# Substitutions in a nanobody against a sigma 54 DNA-binding domain protein

The target is a bacterial protein containing the DNA-binding domain of RNA polymerase sigma factor 54. The site spans helices and adjoining loops, where methionines and leucines lie among charged and polar side chains.

Target sequence: MPRSQEGLTELSSVAVREMIRKMVEEEDPNHPLKDQEIVGRLKAQNVELARRTVAKYRMELSIPSASRRKRLS

Starting nanobody: DVQLQASGGGSVQAGGSLRLSCVASQNISRLWFMGWYRQVPGSQRERVALIVDRFAIYAGSVEGRFTISRDNAKNSIYLQMNNLKPEDSAVYYCRADGRRAYWGQGTQVTVSS

Predicted starting complex, target first:
């Protein structure tokens, strides 16, 4: 269920986590997205996160690193 | 590649409504996000609405007045714009994000007071 926030923070942490989840779900399985690549794609949406924050959200979502996703698939 | 065609712009009086449509050339269910952006001359494009599966996100200036929706069967997203204000006047663009980003052509919305 989406959570909306007042207009100051249009993209909440919930929204950003859903963006990360979708990007990983629909990634090229032969070239999984590295955390730095996720940072770049979020920046194109004016969502500026440090790579460590992307990794934190990814781990909270139980998504393994790119190298491990290639082997798991 | 994904091609996007936006339509539905036009001129309305303040308080009026418009519905924008954006049709994608391929299955939108595999795209990461789709959204609507707008631009006035001399400014950068600003995000108006974004949809990620069923999760919708809005700019604060349009929240409660605009509704983004999606129809996977028609490979389309829509922007229902209600209670339009002169400051909503802009060129509106549809954008899709997947492994690559894609922009549609702009459609002009003009709201007169």
């Amino acid at each position: 269920m989406p959570r909306s926030q007042e207009g100051l923070t249009e993209l909440s942490s919930v929204a950003v986590r859903e963006m990360i989840r979708k990007m990983v779900e629909e990634e090229d399985p032969n070239h999984p997205l590295k955390d730095q690549e996720i940072v770049g794609r979020l920046k194109a949406q004016n969502v500026e996160l440090a790579r460590r924050t992307v990794a934190k959200y990814r781990m909270e979502l139980s998504i393994p690193s790119a190298s491990r996703r290639k082997r798991l698939s | 590649d994904v091609q996007l065609q936006a339509s539905g712009g036009g001129s309305v009086q303040a308080g009026g409504s418009l519905r924008l449509s954006c049709v994608a050339s391929q299955n939108i269910s595999r795209l990461w996000f789709m959204g609507w952006y707008r631009q006035v001359p001399g400014s950068q494009r600003e995000r108006v609405a974004l949809i990620v599966d069923r999760f919708a996100i809005y700019a604060g200036s349009v929240e409660g007045r605009f509704t983004i929706s999606r129809d996977n069967a028609k490979n389309s997203i829509y922007l229902q714009m209600n209670n339009l204000k002169p400051e909503d006047s802009a060129v509106y663009y549809c954008r899709a994000d997947g492994r690559r980003a894609y922009w549609g052509q702009g459609t002009q919305v003009t709201v007169s007071s």

All structures and binding effects here come from computation rather than measurement. Residues are numbered sequentially along each chain, without an antibody numbering scheme. Each candidate is made from the incumbent, the best design so far, and compared with it. Substitutions are always in the nanobody, whose binding loops are CDR1, CDR2 and CDR3.

## Leu50His + Phe55Tyr + Gly98Asn

In CDR2, Leu50 rests against target Met19, and Phe55 against target Val14 and Ala15. The backbone of CDR3's Gly98 hydrogen-bonds to target Arg41.

The candidate scores far below the starting design and has no reliable predicted pose. Adding polar groups at hydrophobic contacts may hurt, as may losing glycine's flexibility, but the effects cannot be separated.

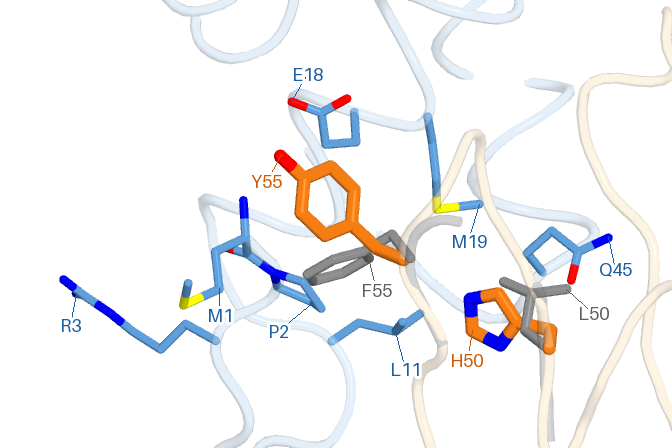
Phe55Tyr and Leu50His, laid onto the earlier pose near target Leu11, Glu18, Met19 and Gln45, with old side chains gray, new ones orange and target residues blue. These views use one predicted model apiece and draw its polar contacts as dashes; only those that persist from model to model count as bonds in the text.

## Leu31Met

Leu31 in CDR1 only grazes target Lys22. With methionine, the design scores level with the incumbent. The contact stays marginal, probably leaving little to distinguish these similar side chains.

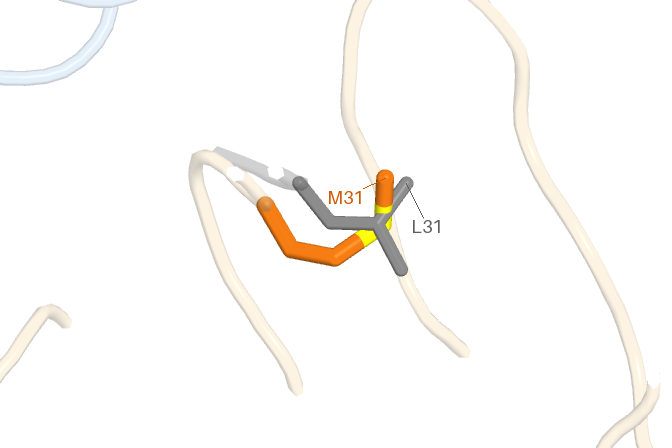
Leu31Met, with no target residue close enough to draw.

## Arg30Lys + Leu31Phe + Arg99Leu

Arg30 and Leu31 brush target Glu26 and Lys22, respectively. In CDR3, Arg99 hydrogen-bonds to the backbone of target Glu27, lies against target Asp28, and bonds through its own backbone to target Arg41.

This combination scores about the same as the incumbent. The CDR1 contacts remain faint, and Leu99 only skims target Asp28 and Arg41, suggesting that Arg99 matters less than its contacts imply.

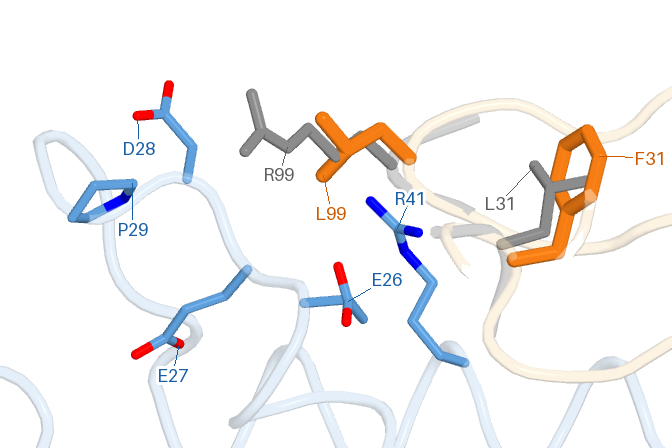
Arg99Leu and Leu31Phe, with target Glu26, Glu27, Asp28, Pro29 and Arg41.

## Phe33Leu + Asp53Asn + Asp97Thr

Phe33 in CDR1 packs against target Met19, Met23 and Gln45. Asp53 in CDR2 forms a salt bridge with target Lys22, and Asp97 in CDR3 hydrogen-bonds to target Gln45.

The result scores far below the incumbent, and its placement is uncertain. Losing the aromatic ring or either negative charge could be responsible.

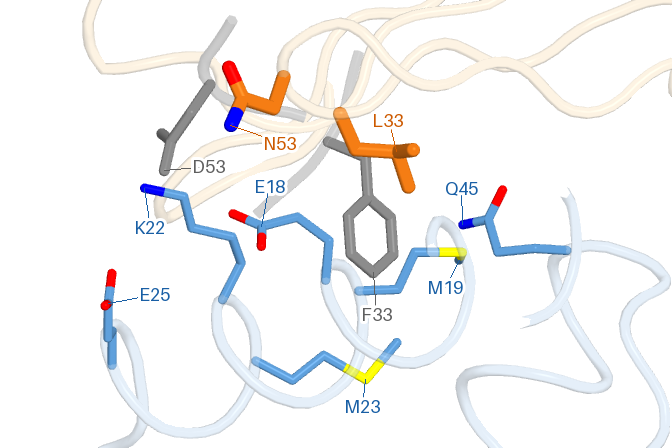
Phe33Leu and Asp53Asn, with target residues including Met19, Lys22, Met23 and Gln45.

## Tyr58Leu

Tyr58 in CDR2 makes no lasting contact with the target. Leucine scores on a par with it and only just reaches target Glu10, as might be expected of a peripheral position.

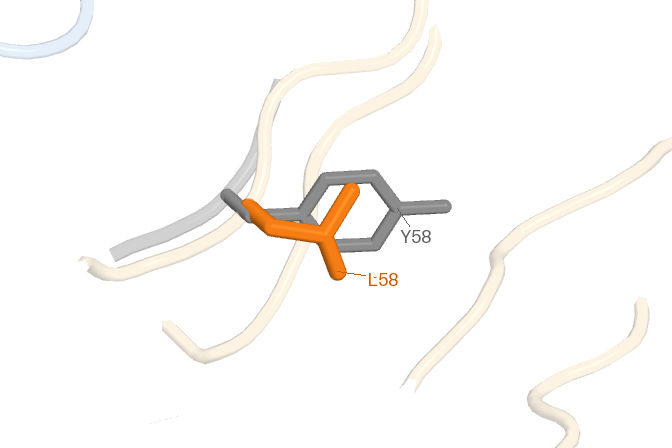
Tyr58Leu, with no target residue within drawing range.

## Arg100Trp

CDR3's Arg100 lightly touches target Arg41. The candidate scores roughly even with the incumbent. Trp100 finds no steady partner, so its large ring apparently adds no useful packing.

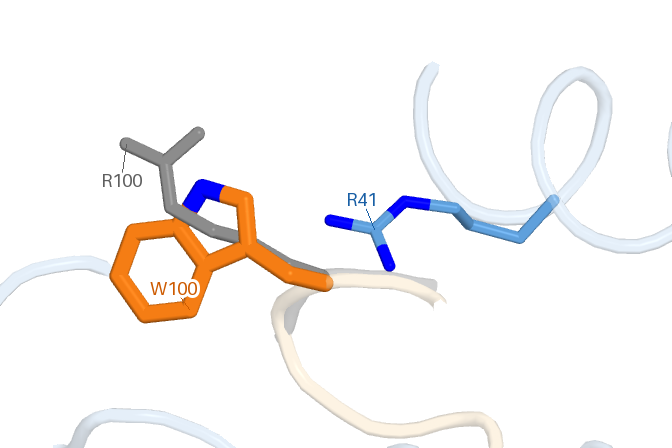
Arg100Trp, with target Arg41.

## Ser29His + Arg30Leu + Arg95Tyr

The backbone of Ser29 in CDR1 hydrogen-bonds to target Lys22, and Arg30 grazes target Glu26. Arg95 in CDR3 skims target Ala44 and Gln45.

Together, the substitutions score below the incumbent. His29 keeps the backbone bond, Leu30 still grazes its partner, Tyr95 hydrogen-bonds to target Gln45, and binder Asp97 gains a salt bridge with target Arg41. However, binder Leu50 loses its packing against target Met19. That loss may outweigh the polar gains, though no single substitution can be blamed.

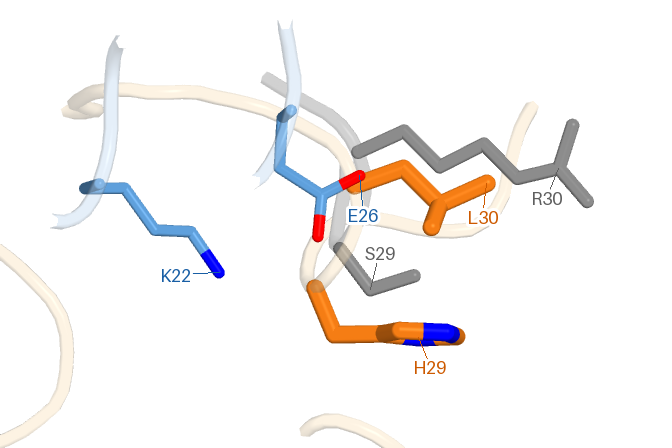
Ser29His and Arg30Leu, with target Lys22 and Glu26.

## Asp53Ser

Asp53 lies against target Lys22 and pairs with its charge, but also sits near the negative target Glu25. Serine scores about the same. It hydrogen-bonds to target Glu18, and that bond, with reduced repulsion, may offset the lost salt bridge.

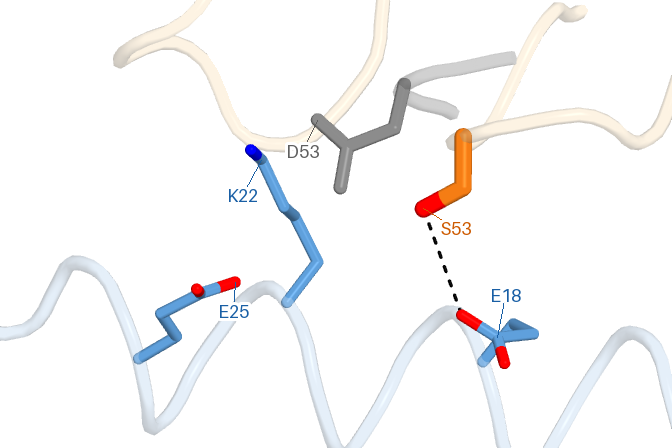
Asp53Ser, with target Glu18, Lys22 and Glu25.

## Asp97Leu

Asp97, a hydrogen-bond partner of target Gln45, now changes alone. The candidate scores far below the incumbent.

Leu97 packs against that glutamine, but its side chain cannot hydrogen-bond. Binder Gly98 loses its bond to target Arg41 and binder Asp53 its packing against target Lys22, although framework Arg47 gains a bond to the backbone of target Asn46. Aspartate probably helps seat CDR3, which also fits the earlier candidate containing Thr97.

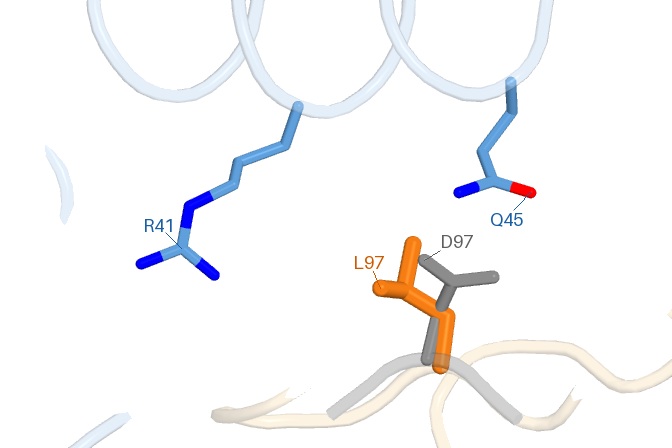
Asp97Leu, with target Arg41 and Gln45.

## Val52Gly

Val52 in CDR2 sits against target Met19 and Lys22. With its side chain removed, the candidate scores above the starting design and becomes the incumbent.

Gly52 has no steady contact, but other binder residues gain some: Leu50 packs against target Gln45, Asp53 forms a salt bridge with target Arg21, and Arg54 lies against target Glu18. Meanwhile, binder Phe55 leaves target Val14, and binder Ile57 leaves target Ala15. Glycine may give the loop room to settle differently against the helix.

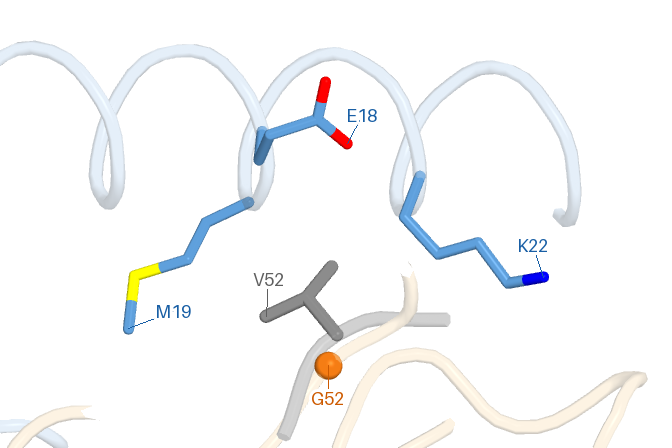
Val52Gly, with target Glu18, Met19 and Lys22.

## Ala56Gln

Ala56 in CDR2 has no persistent target contact. Glutamine scores level with the new incumbent and is not kept. It too finds no partner, which probably explains the tie.

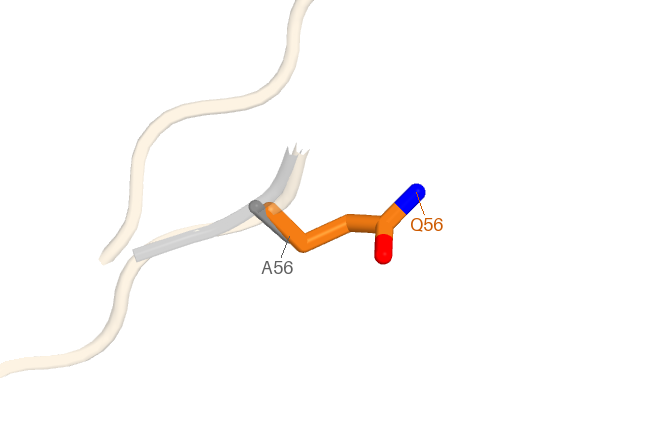
Ala56Gln, with no target residue near enough to show.

## Ser29Gly + Leu50Lys + Arg54Tyr

Ser29 bonds through its backbone to target Lys22, and Leu50 contacts target Met19 and Gln45. Arg54 in CDR2 forms a salt bridge with target Glu18, close to the positive target Arg21.

This candidate scores far below the incumbent, and no dependable pose emerges. A charge beside methionine and a lost salt bridge are both plausible causes, as is a looser CDR1.

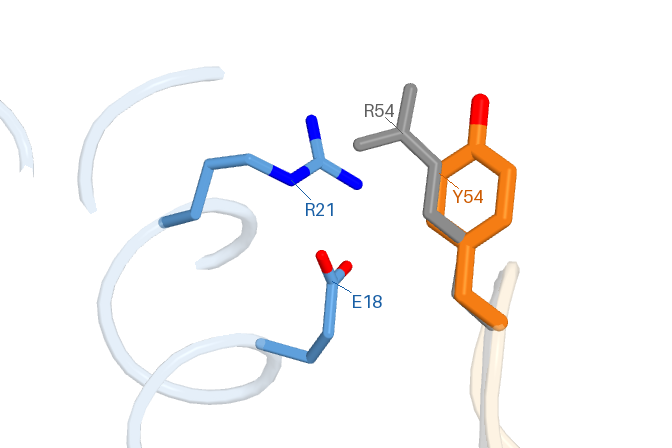
Arg54Tyr, laid onto the earlier pose, with target Glu18 and Arg21.

## Arg30Tyr

In the incumbent, Arg30 packs against target Glu26 and forms a salt bridge with it. Tyrosine scores about the same. It preserves the packing without the charge, so this salt bridge seems dispensable.

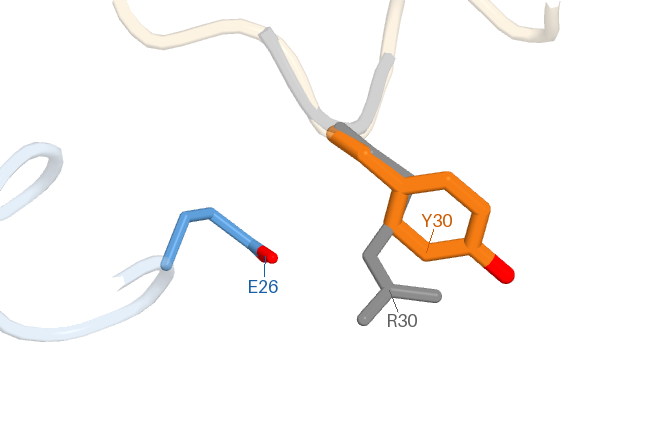
Arg30Tyr, with target Glu26.

## Leu50Asp

Leu50, nestled against target Met19 and Gln45, is the only residue changed. Aspartate scores far below it, leaving the pose unresolved. A short, charged side chain is probably costly to bury against methionine. A need for hydrophobic character here also fits the candidates containing His50 and Lys50.

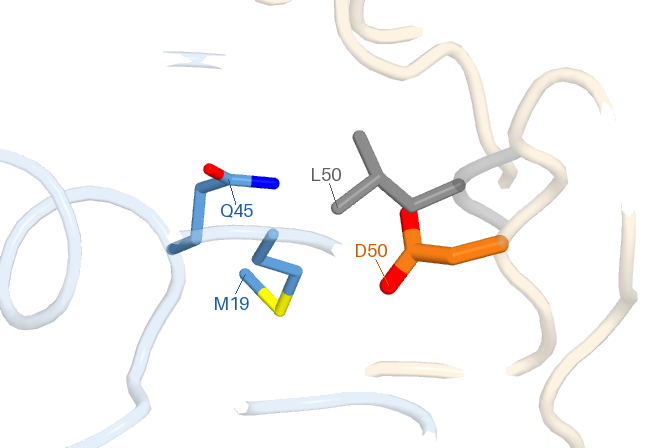
Leu50Asp, with target Met19 and Gln45.

## Phe33Trp + Ala56Gln + Tyr58Val

Phe33 covers target Met19, Met23 and Gln45, while Ala56 and Tyr58 have no steady contacts. The candidate scores above the incumbent, and all three substitutions are carried forward.

Trp33 keeps the same partners, and Gln56 and Val58 stay clear of the target. Binder Arg47 gains a hydrogen bond to target Gln45 as binder Leu50 loses its packing there. Binder Arg54 now lies against target Arg21, and binder Asp53 comes near the like charge of target Glu18. The larger ring may cover the methionines better, but no candidate tests Trp33 alone.

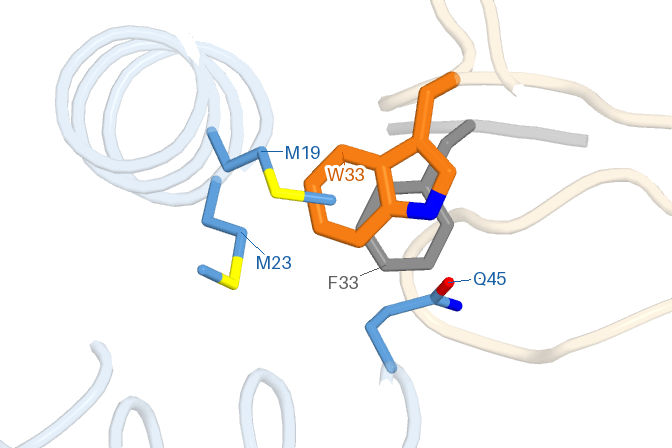
Phe33Trp, with target Met19, Met23 and Gln45.

## Trp32Glu

Trp32 in CDR1 lies among target Lys22, Met23, Glu26, Leu33 and Arg41. With glutamate, the design scores far below the incumbent and cannot be placed with confidence. The likely cost is losing a broad packing surface while bringing negative charge near target Glu26.

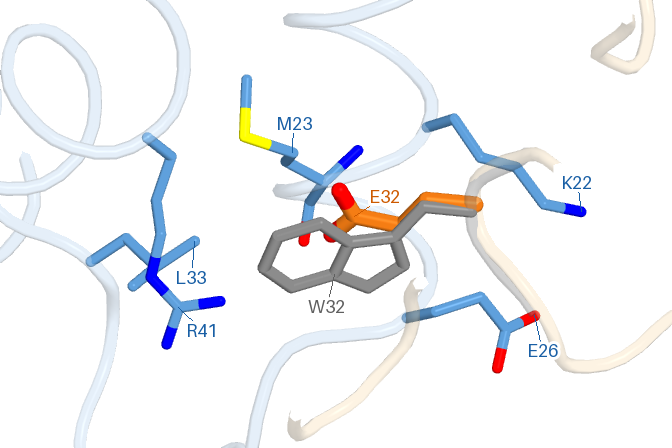
Trp32Glu, laid onto the earlier pose, with target Lys22, Met23, Glu26, Leu33 and Arg41.

## Val52Gly + Phe33Trp + Ala56Gln + Tyr58Val

The best design carries these four substitutions. It scores far above the starting nanobody, and its interface is predicted with confidence.

Final sequence: DVQLQASGGGSVQAGGSLRLSCVASQNISRLWWMGWYRQVPGSQRERVALIGDRFQIVAGSVEGRFTISRDNAKNSIYLQMNNLKPEDSAVYYCRADGRRAYWGQGTQVTVSS

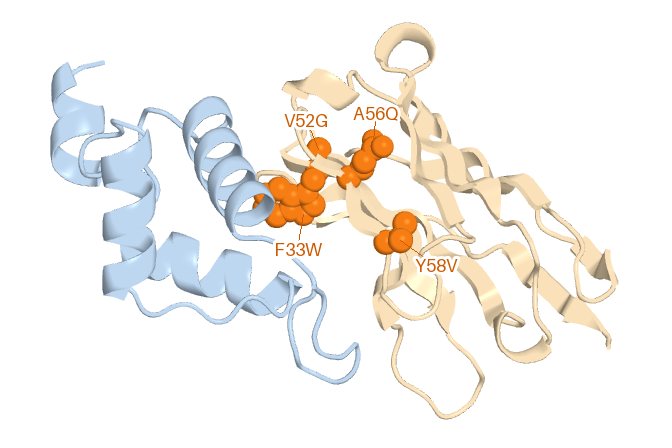
The final complex, with the target pale blue, the nanobody pale orange and side chains that differ from the start as orange spheres.

## What this target wants from a binder

The predictions favor large aromatic residues at binder positions 32 and 33, covering target Met19, Met23 and Leu33. They also favor hydrophobic leucine at 50, although it is not among the final design's main contacts. Nearby, target Gln45 hydrogen-bonds with binder Tyr37, Arg47 and Asp97. Only the aspartate is varied here, and it appears worth keeping.

In CDR2, glycine is favored over valine at 52. With it, binder Asp53 and Arg54 pair with the charged stretch of target Glu18, Arg21 and Lys22. Backbone bonds add to the modelled interface, from binder Ser29 to target Lys22 and from binder Gly98 and Arg99 to target Arg41. Binder positions 30, 31, 56, 58 and 100 each tolerate a different side chain.

The predictions argue against negative charge at binder positions 32 and 50, and against trading the hydrogen bond of Asp97 for hydrophobic bulk.